Tuning a nanobody against Stage 0 sporulation protein A

Stage 0 sporulation protein A, or Spo0A, is the regulator that switches on spore formation in Bacillota. The site considered here spans helices and loops, and mixes aromatic and other nonpolar side chains with several acidic ones. None of these binders has been made or assayed, so every structure and binding effect is a prediction.

The target sequence, which may be a single domain of the protein: MEMTLDKRISQMLHEYEMKPSIRGYRYLREAIKLVYENEGYLNAITKELYPTIAEKYETEWSRVERAIRYAIQSAWFHNPFSPSRPTNSEFIAMAAEDLRWKSQGIA

The starting nanobody: EVQLVESGGGLVQPGGSLRLSCAASGFTFRDYWMHWVRQAPGKGLEWIGRISPRGRTSYAPSLKSLVTISRDNSKNTLYLQMNSLRAEDTATYYCVRSLHFSLNPKNLHWGQGTTVTVSS

The two are predicted to dock like this:
Amino acid sequence: MEMTLDKRISQMLHEYEMKPSIRGYRYLREAIKLVYENEGYLNAITKELYPTIAEKYETEWSRVERAIRYAIQSAWFHNPFSPSRPTNSEFIAMAAEDLRWKSQGIA
Amino acid sequence: EVQLVESGGGLVQPGGSLRLSCAASGFTFRDYWMHWVRQAPGKGLEWIGRISPRGRTSYAPSLKSLVTISRDNSKNTLYLQMNSLRAEDTATYYCVRSLHFSLNPKNLHWGQGTTVTVSS
């Protein structure tokens, strides 16, 4: 049995040095999962992605957005030659694409 | 053993063009994010851009119109095309492998670099 999608996402976030205790971690993990399963969410971040997560965790979409931004900011490595921190949508899109590509042996 | 070997550097006149190559071995090239980083003499490192395993690129804003990064996963080779070269583009150019799109130093592998000199 290969790793589940949930385990693969958690492993990826660990590689980004994002601890599960970080505020917004579970929202970010859910966001990556939803976009992995349906890339259409990237065209409707505020209208669909954040509200879907907010409904699941009984909170407001704006709190989801801020918590995800906090999680990304907390884990982003800064150095003199690094590009600036990505937006929420950029991070989520790149993470989901990475999962799809690296799963070519798992599909 | 992971190896990244840059080539194609040299002397070029202002306004000219140059294509750098980076031959990769010792790892599954198609699975890794790749970057180009340069260092001008006596200066700090400067990120040029990156390319995802599938070929999606991103560039430093100041260089976006002047450079193109590409890869050929069948040849395990990364490329940097530079156009309209200026004296300030004189630098050592490094090929860098990362695990993901973030440049966390503990996950980076660096090539030896190739030197580009832009001089009239």

Residues are numbered sequentially along each chain, without an antibody numbering scheme. In the starting model, the binder's CDR1 and CDR2 loops meet the target helix carrying Met94, Glu97, Asp98 and Trp101. CDR3 reaches target Tyr16, Trp76 and Phe91, while the framework gathers around target Phe81. Each mutant is built on and compared with the best design so far, the incumbent.

With F101P in CDR3, predicted affinity decreases sharply. Binder Phe101 sits among target Tyr16, Trp76, Phe91 and Met94, and the proline mutant has no reliable binding pose. Proline probably leaves much of this hydrophobic pocket empty, and may also distort the loop.

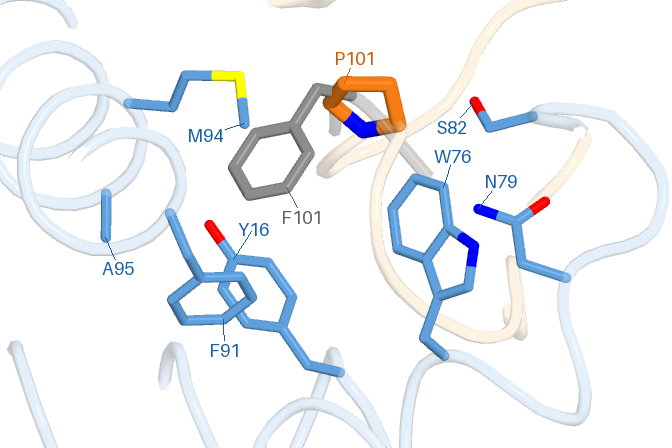
F101P is shown with target Tyr16, Trp76, Phe91 and Met94, the old side chain in gray, the new one in orange and target residues in blue. Each close-up shows one of several predicted models, with close polar atoms joined by dashes; only those that persist from model to model count as bonds in the text.

R30L, in CDR1, is predicted to diminish binding. Binder Arg30 lies against target Trp101 and hydrogen bonds to it through the backbone, whereas leucine only grazes it. Arginine's longer reach may suit the broad indole ring better.

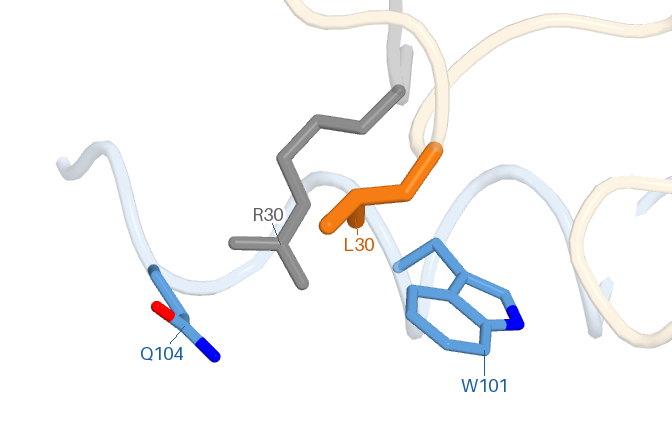
R30L is shown beside target Trp101 and Gln104.

The CDR3 change L103K makes the modelled interaction much weaker. Binder Leu103 rests on target Phe81 and Pro83, and its backbone hydrogen bonds to target Asn79. The lysine mutant cannot be placed with confidence, plausibly because burying a charge against these nonpolar rings is costly.

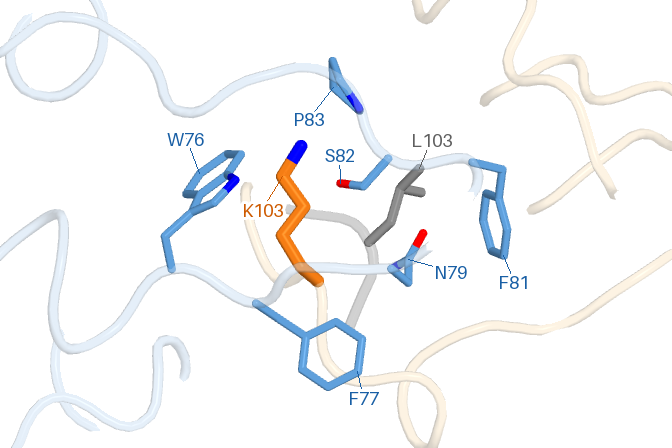
L103K is laid onto the incumbent's pose near target Asn79, Phe81 and Pro83.

H100F, also in CDR3, leaves predicted affinity about the same. Binder His100 contacts target Tyr16, and phenylalanine extends that to Met12, Ala95 and Asp98. Binder Ser102 also picks up target Tyr16, but binder Trp33 loses its packing against target Asp98. The gains and the loss may cancel, and the incumbent stays.

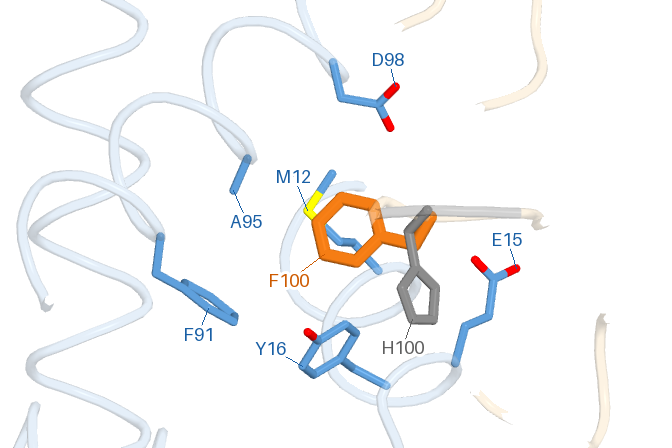
H100F appears among target Met12, Tyr16, Ala95 and Asp98.

Further along CDR3, K106Y causes the modelled interface to deteriorate. Both lysine and tyrosine merely brush target Glu17, so the local contacts explain little. The mutant does lose the hydrogen bond from binder Trp33 to target Asp98, which suggests an indirect effect.

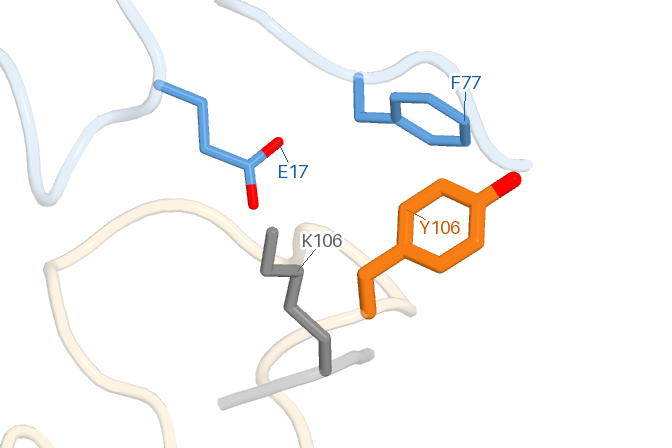
K106Y is drawn with target Glu17 and Phe77.

With R56K in CDR2, predicted affinity decreases. Binder Arg56 forms a salt bridge with target Glu97, while lysine hardly reaches it. Both are positively charged, so arginine's length and broad guanidinium group probably make the difference.

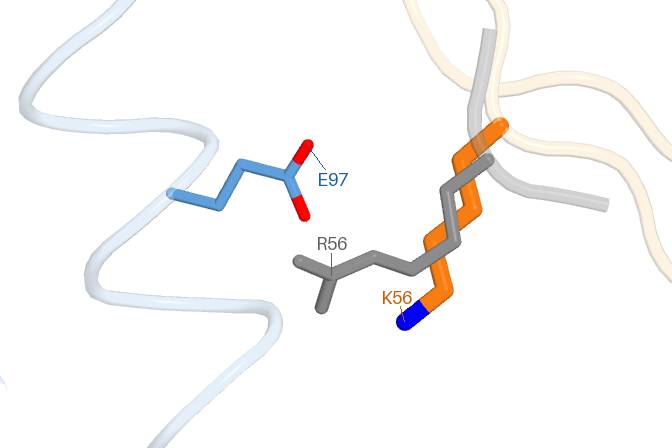
R56K is shown next to target Glu97.

P53E, in the same loop, is predicted to diminish binding greatly. Binder Pro53 leans on target Trp101, and no dependable pose emerges with glutamate. The change may remove both a nonpolar contact and a restraint on the loop, while bringing negative charge toward an acidic helix.

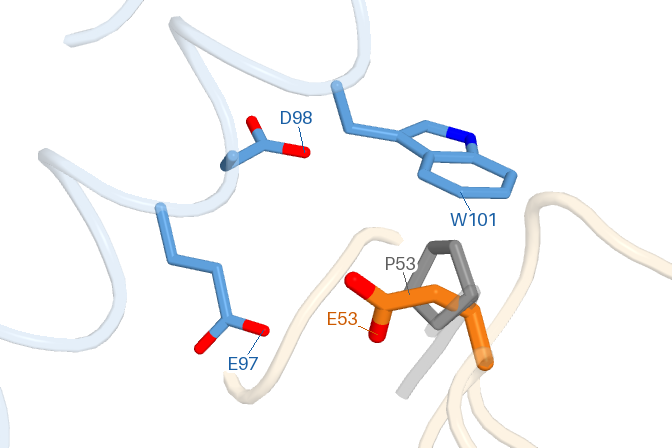
P53E is seen with target Glu97, Asp98 and Trp101.

Back in CDR3, F101H makes the modelled interaction far weaker. Binder Phe101 contacts target Tyr16, Trp76, Phe91 and Met94, but histidine leaves the whole pose uncertain. Its smaller, more polar ring seems a poor match for that greasy pocket.

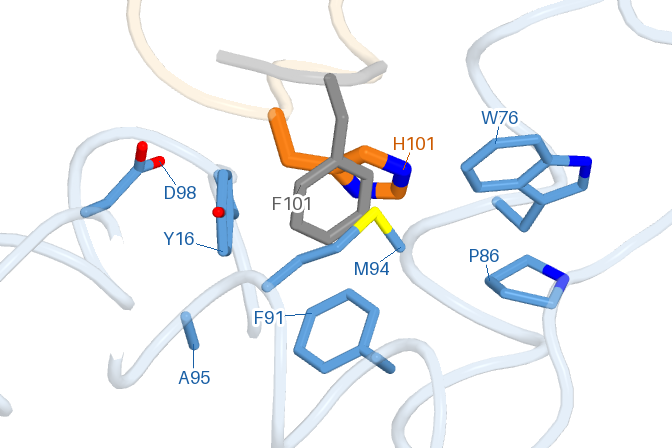
F101H is drawn among target Tyr16, Trp76, Phe91 and Met94.

With N104F in CDR3, the modelled interface deteriorates severely. Binder Asn104 hydrogen bonds to target Glu17, and the mutant finds no convincing pose. Phenylalanine cannot donate that bond, and its bulk may be hard to accommodate.

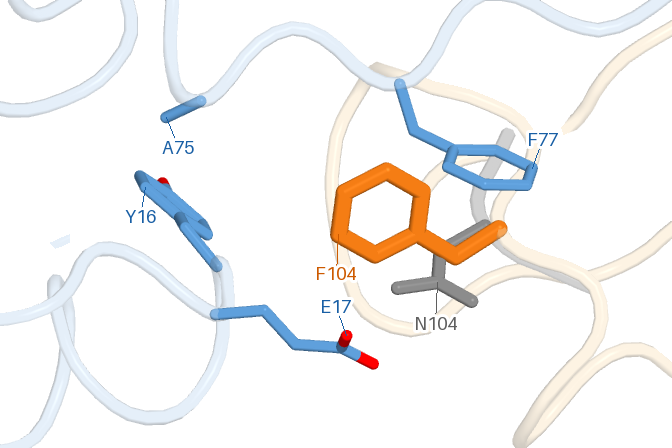
N104F appears beside target Tyr16, Glu17, Ala75 and Phe77.

W33Y, in CDR1, is predicted to boost binding. Like the tryptophan, binder Tyr33 lies against target Met94 and Asp98 and hydrogen bonds to Asp98. The gains appear elsewhere: binder Arg56 now touches target Met94, and binder His100 packs against target Glu15 and hydrogen bonds to its backbone. The smaller ring may let the neighboring loops settle closer. This mutant becomes the incumbent.

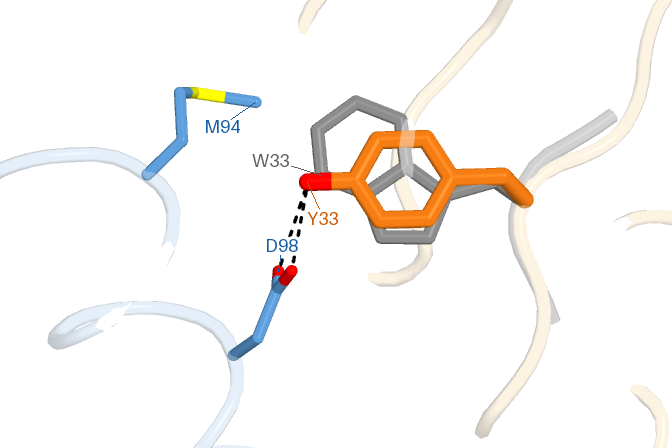
W33Y is shown with target Met94 and Asp98.

On that background, N104D decreases predicted affinity. In the incumbent, binder Asn104 hydrogen bonds to target Glu17 and touches target Phe77. Aspartate has nearly the same shape but puts a negative charge close to Glu17. Taken with the phenylalanine result, this suggests that the position needs a hydrogen bond donor.

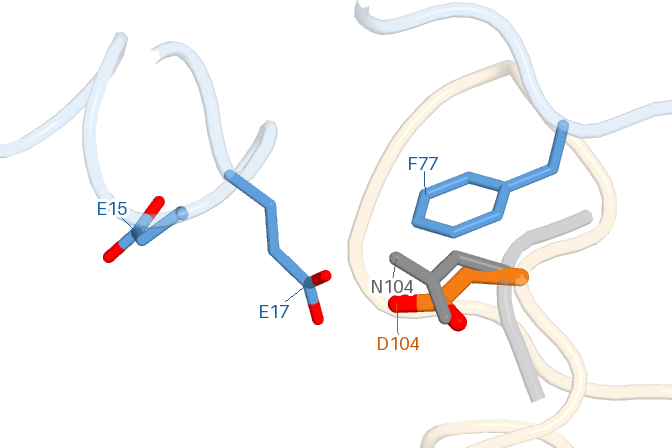
N104D is drawn near target Glu15, Glu17 and Phe77.

With F101M, the modelled interaction gets stronger. Binder Met101 keeps the contacts with target Trp76, Phe91 and Met94. It gives up the packing that phenylalanine has with target Tyr16 and Pro86 in the incumbent, but its backbone now hydrogen bonds to Tyr16. Binder Ser102 also gains a hydrogen bond to the backbone of target Phe77, and binder Arg56 packs against target Glu97. Unlike proline or histidine, methionine is long, flexible and nonpolar, so it may fill the pocket while letting the loop adjust. The new incumbent carries W33Y/F101M.

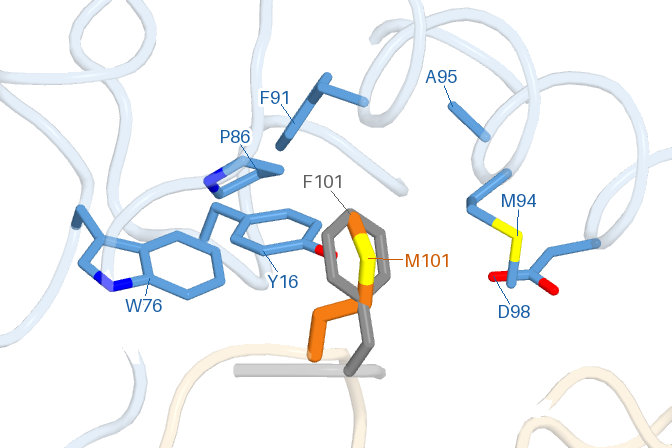
F101M is seen among target Tyr16, Trp76, Pro86, Phe91 and Met94.

Next door, S102I causes the modelled interface to deteriorate badly. Binder Ser102 touches target Tyr16 and Trp76 and hydrogen bonds to the backbone of Phe77. Isoleucine spreads its packing to target Ala75, Phe77 and Phe91 but has no hydroxyl for that bond. Meanwhile, binder Met101 loses its bond to target Tyr16 and its contact with Trp76, and binder Arg56 loses its packing on target Glu97. The added bulk seems to unsettle contacts worth more than those it brings.

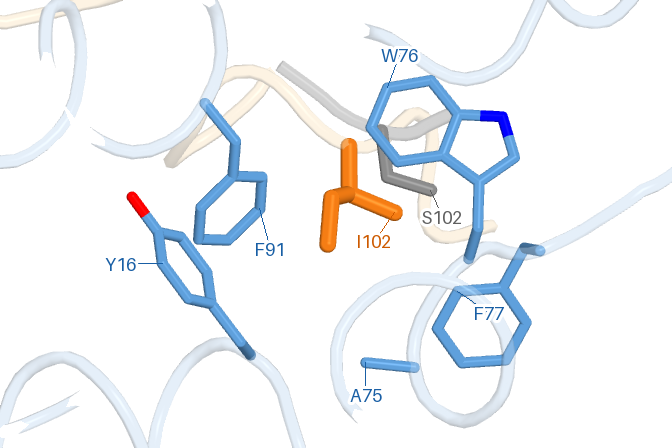
S102I appears with target Tyr16, Ala75, Trp76, Phe77 and Phe91.

S102V is predicted to diminish binding by a wide margin. Valine still touches target Tyr16 and Trp76, but the bond to Phe77 is gone. Binder Met101 trades its hydrogen bond to target Tyr16 for simple packing, and binder Arg30 and Val37 stop packing against target Trp101 and Phe81, respectively. Both branched replacements point to a need for serine's small size, its hydroxyl, or both.

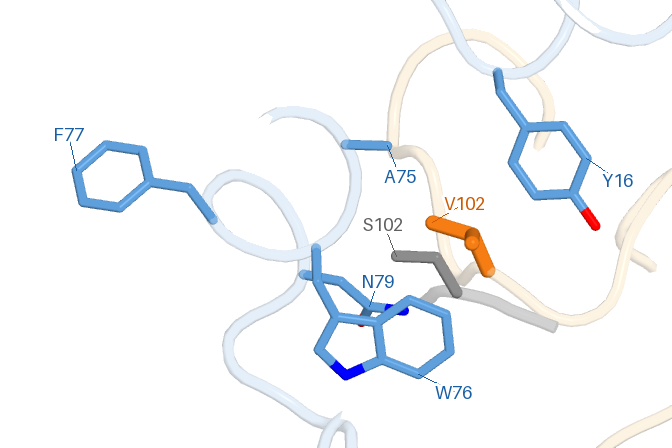
S102V is shown near target Tyr16, Trp76 and Phe77.

In CDR2, R54L makes the modelled interaction weaker. Binder Arg54 lies along target Glu97 and Trp101 and, in the incumbent, forms a salt bridge with Glu97. Leucine preserves the packing, so the missing polar interaction is the likely cost.

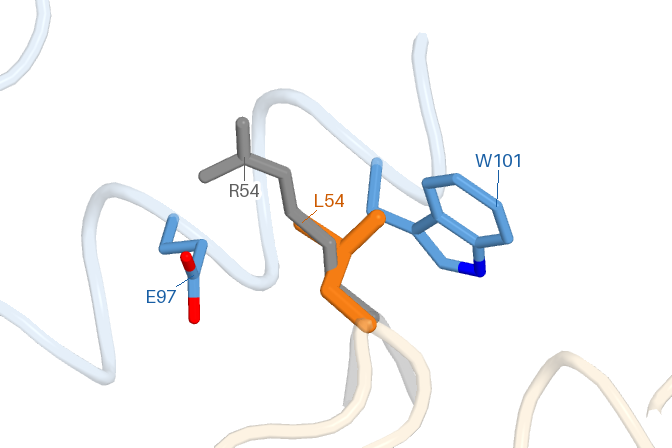
R54L is drawn beside target Glu97 and Trp101.

With R54Y, predicted affinity decreases. Tyrosine contacts target Met94, Glu97, Asp98 and Trp101 and hydrogen bonds to the backbone of Met94. However, arginine's salt bridge to Glu97 disappears, as does the packing of binder Arg56 against that residue. The broader footprint apparently does not make up for these losses.

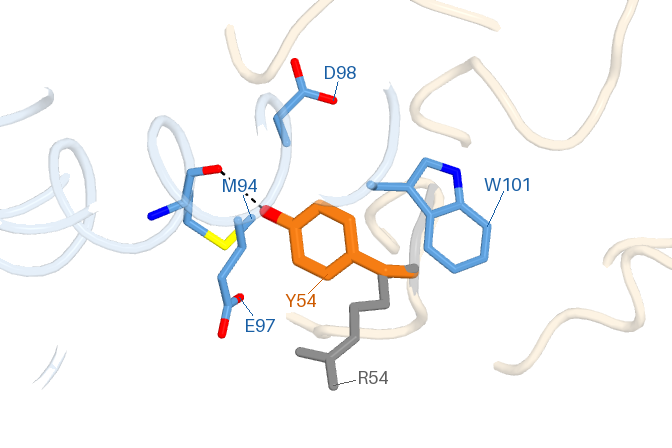
R54Y is seen with target Met94, Glu97, Asp98 and Trp101.

With R54S, the modelled interface improves, and the change is kept. Binder Ser54 still touches target Glu97 and Trp101, and a hydrogen bond to Glu97 replaces the salt bridge. A polar link to Glu97 may be what separates serine and arginine from leucine and tyrosine. The contacts do not show why serine outdoes arginine.

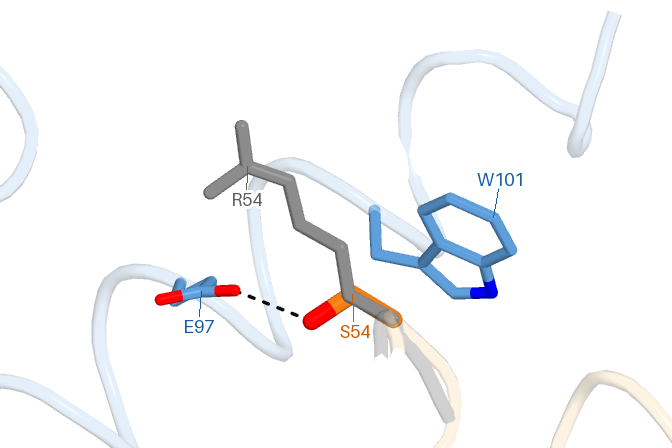
R54S is shown next to target Glu97 and Trp101.

The best design overall carries W33Y/R54S/F101M. Its predicted binding is far stronger than that of the starting nanobody, and its interface is modelled with confidence.

Its sequence: EVQLVESGGGLVQPGGSLRLSCAASGFTFRDYYMHWVRQAPGKGLEWIGRISPSGRTSYAPSLKSLVTISRDNSKNTLYLQMNSLRAEDTATYYCVRSLHMSLNPKNLHWGQGTTVTVSS

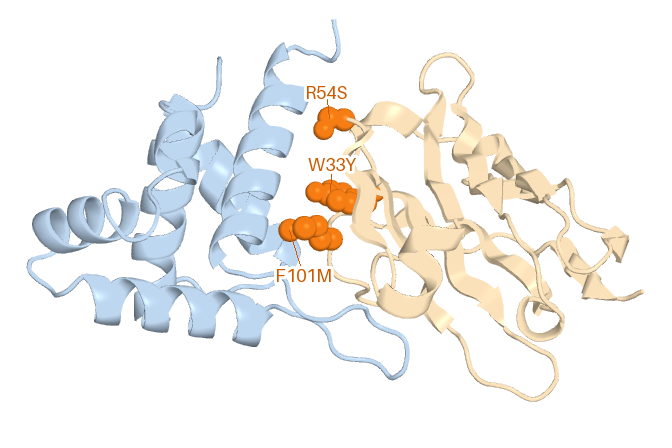
The whole final complex is shown with the target in pale blue, the binder in pale orange and the side chains that differ from the start as orange spheres.

Against this target, the predictions favor a CDR3 that combines nonpolar anchors with small polar residues. Binder position 101 needs a sizeable hydrophobic side chain for target Trp76, Phe91 and Met94, with methionine preferred to phenylalanine. Binder Leu103 suits target Phe81 and Pro83, while binder Ser102 and Asn104 supply hydrogen bonds to the target's Phe77 backbone and Glu17. Binder position 100 accepts either histidine or phenylalanine. The framework's Val37, Leu45, Trp47 and Trp110 surround target Phe81, though no mutant probes them.

Along the target's acidic helix, the models favor binder Tyr33 facing Met94 and Asp98, binder Ser54 and Arg56 making polar bonds to Glu97, and binder Arg30 and Pro53 beside Trp101. Binder Arg50, never varied, also pairs with target Glu90 in the final model. The predictions argue against polar or charged side chains at the hydrophobic anchors, proline at binder position 101, negative charge near the target's acidic residues, and extra packing bought at the price of a well-placed hydrogen bond or salt bridge.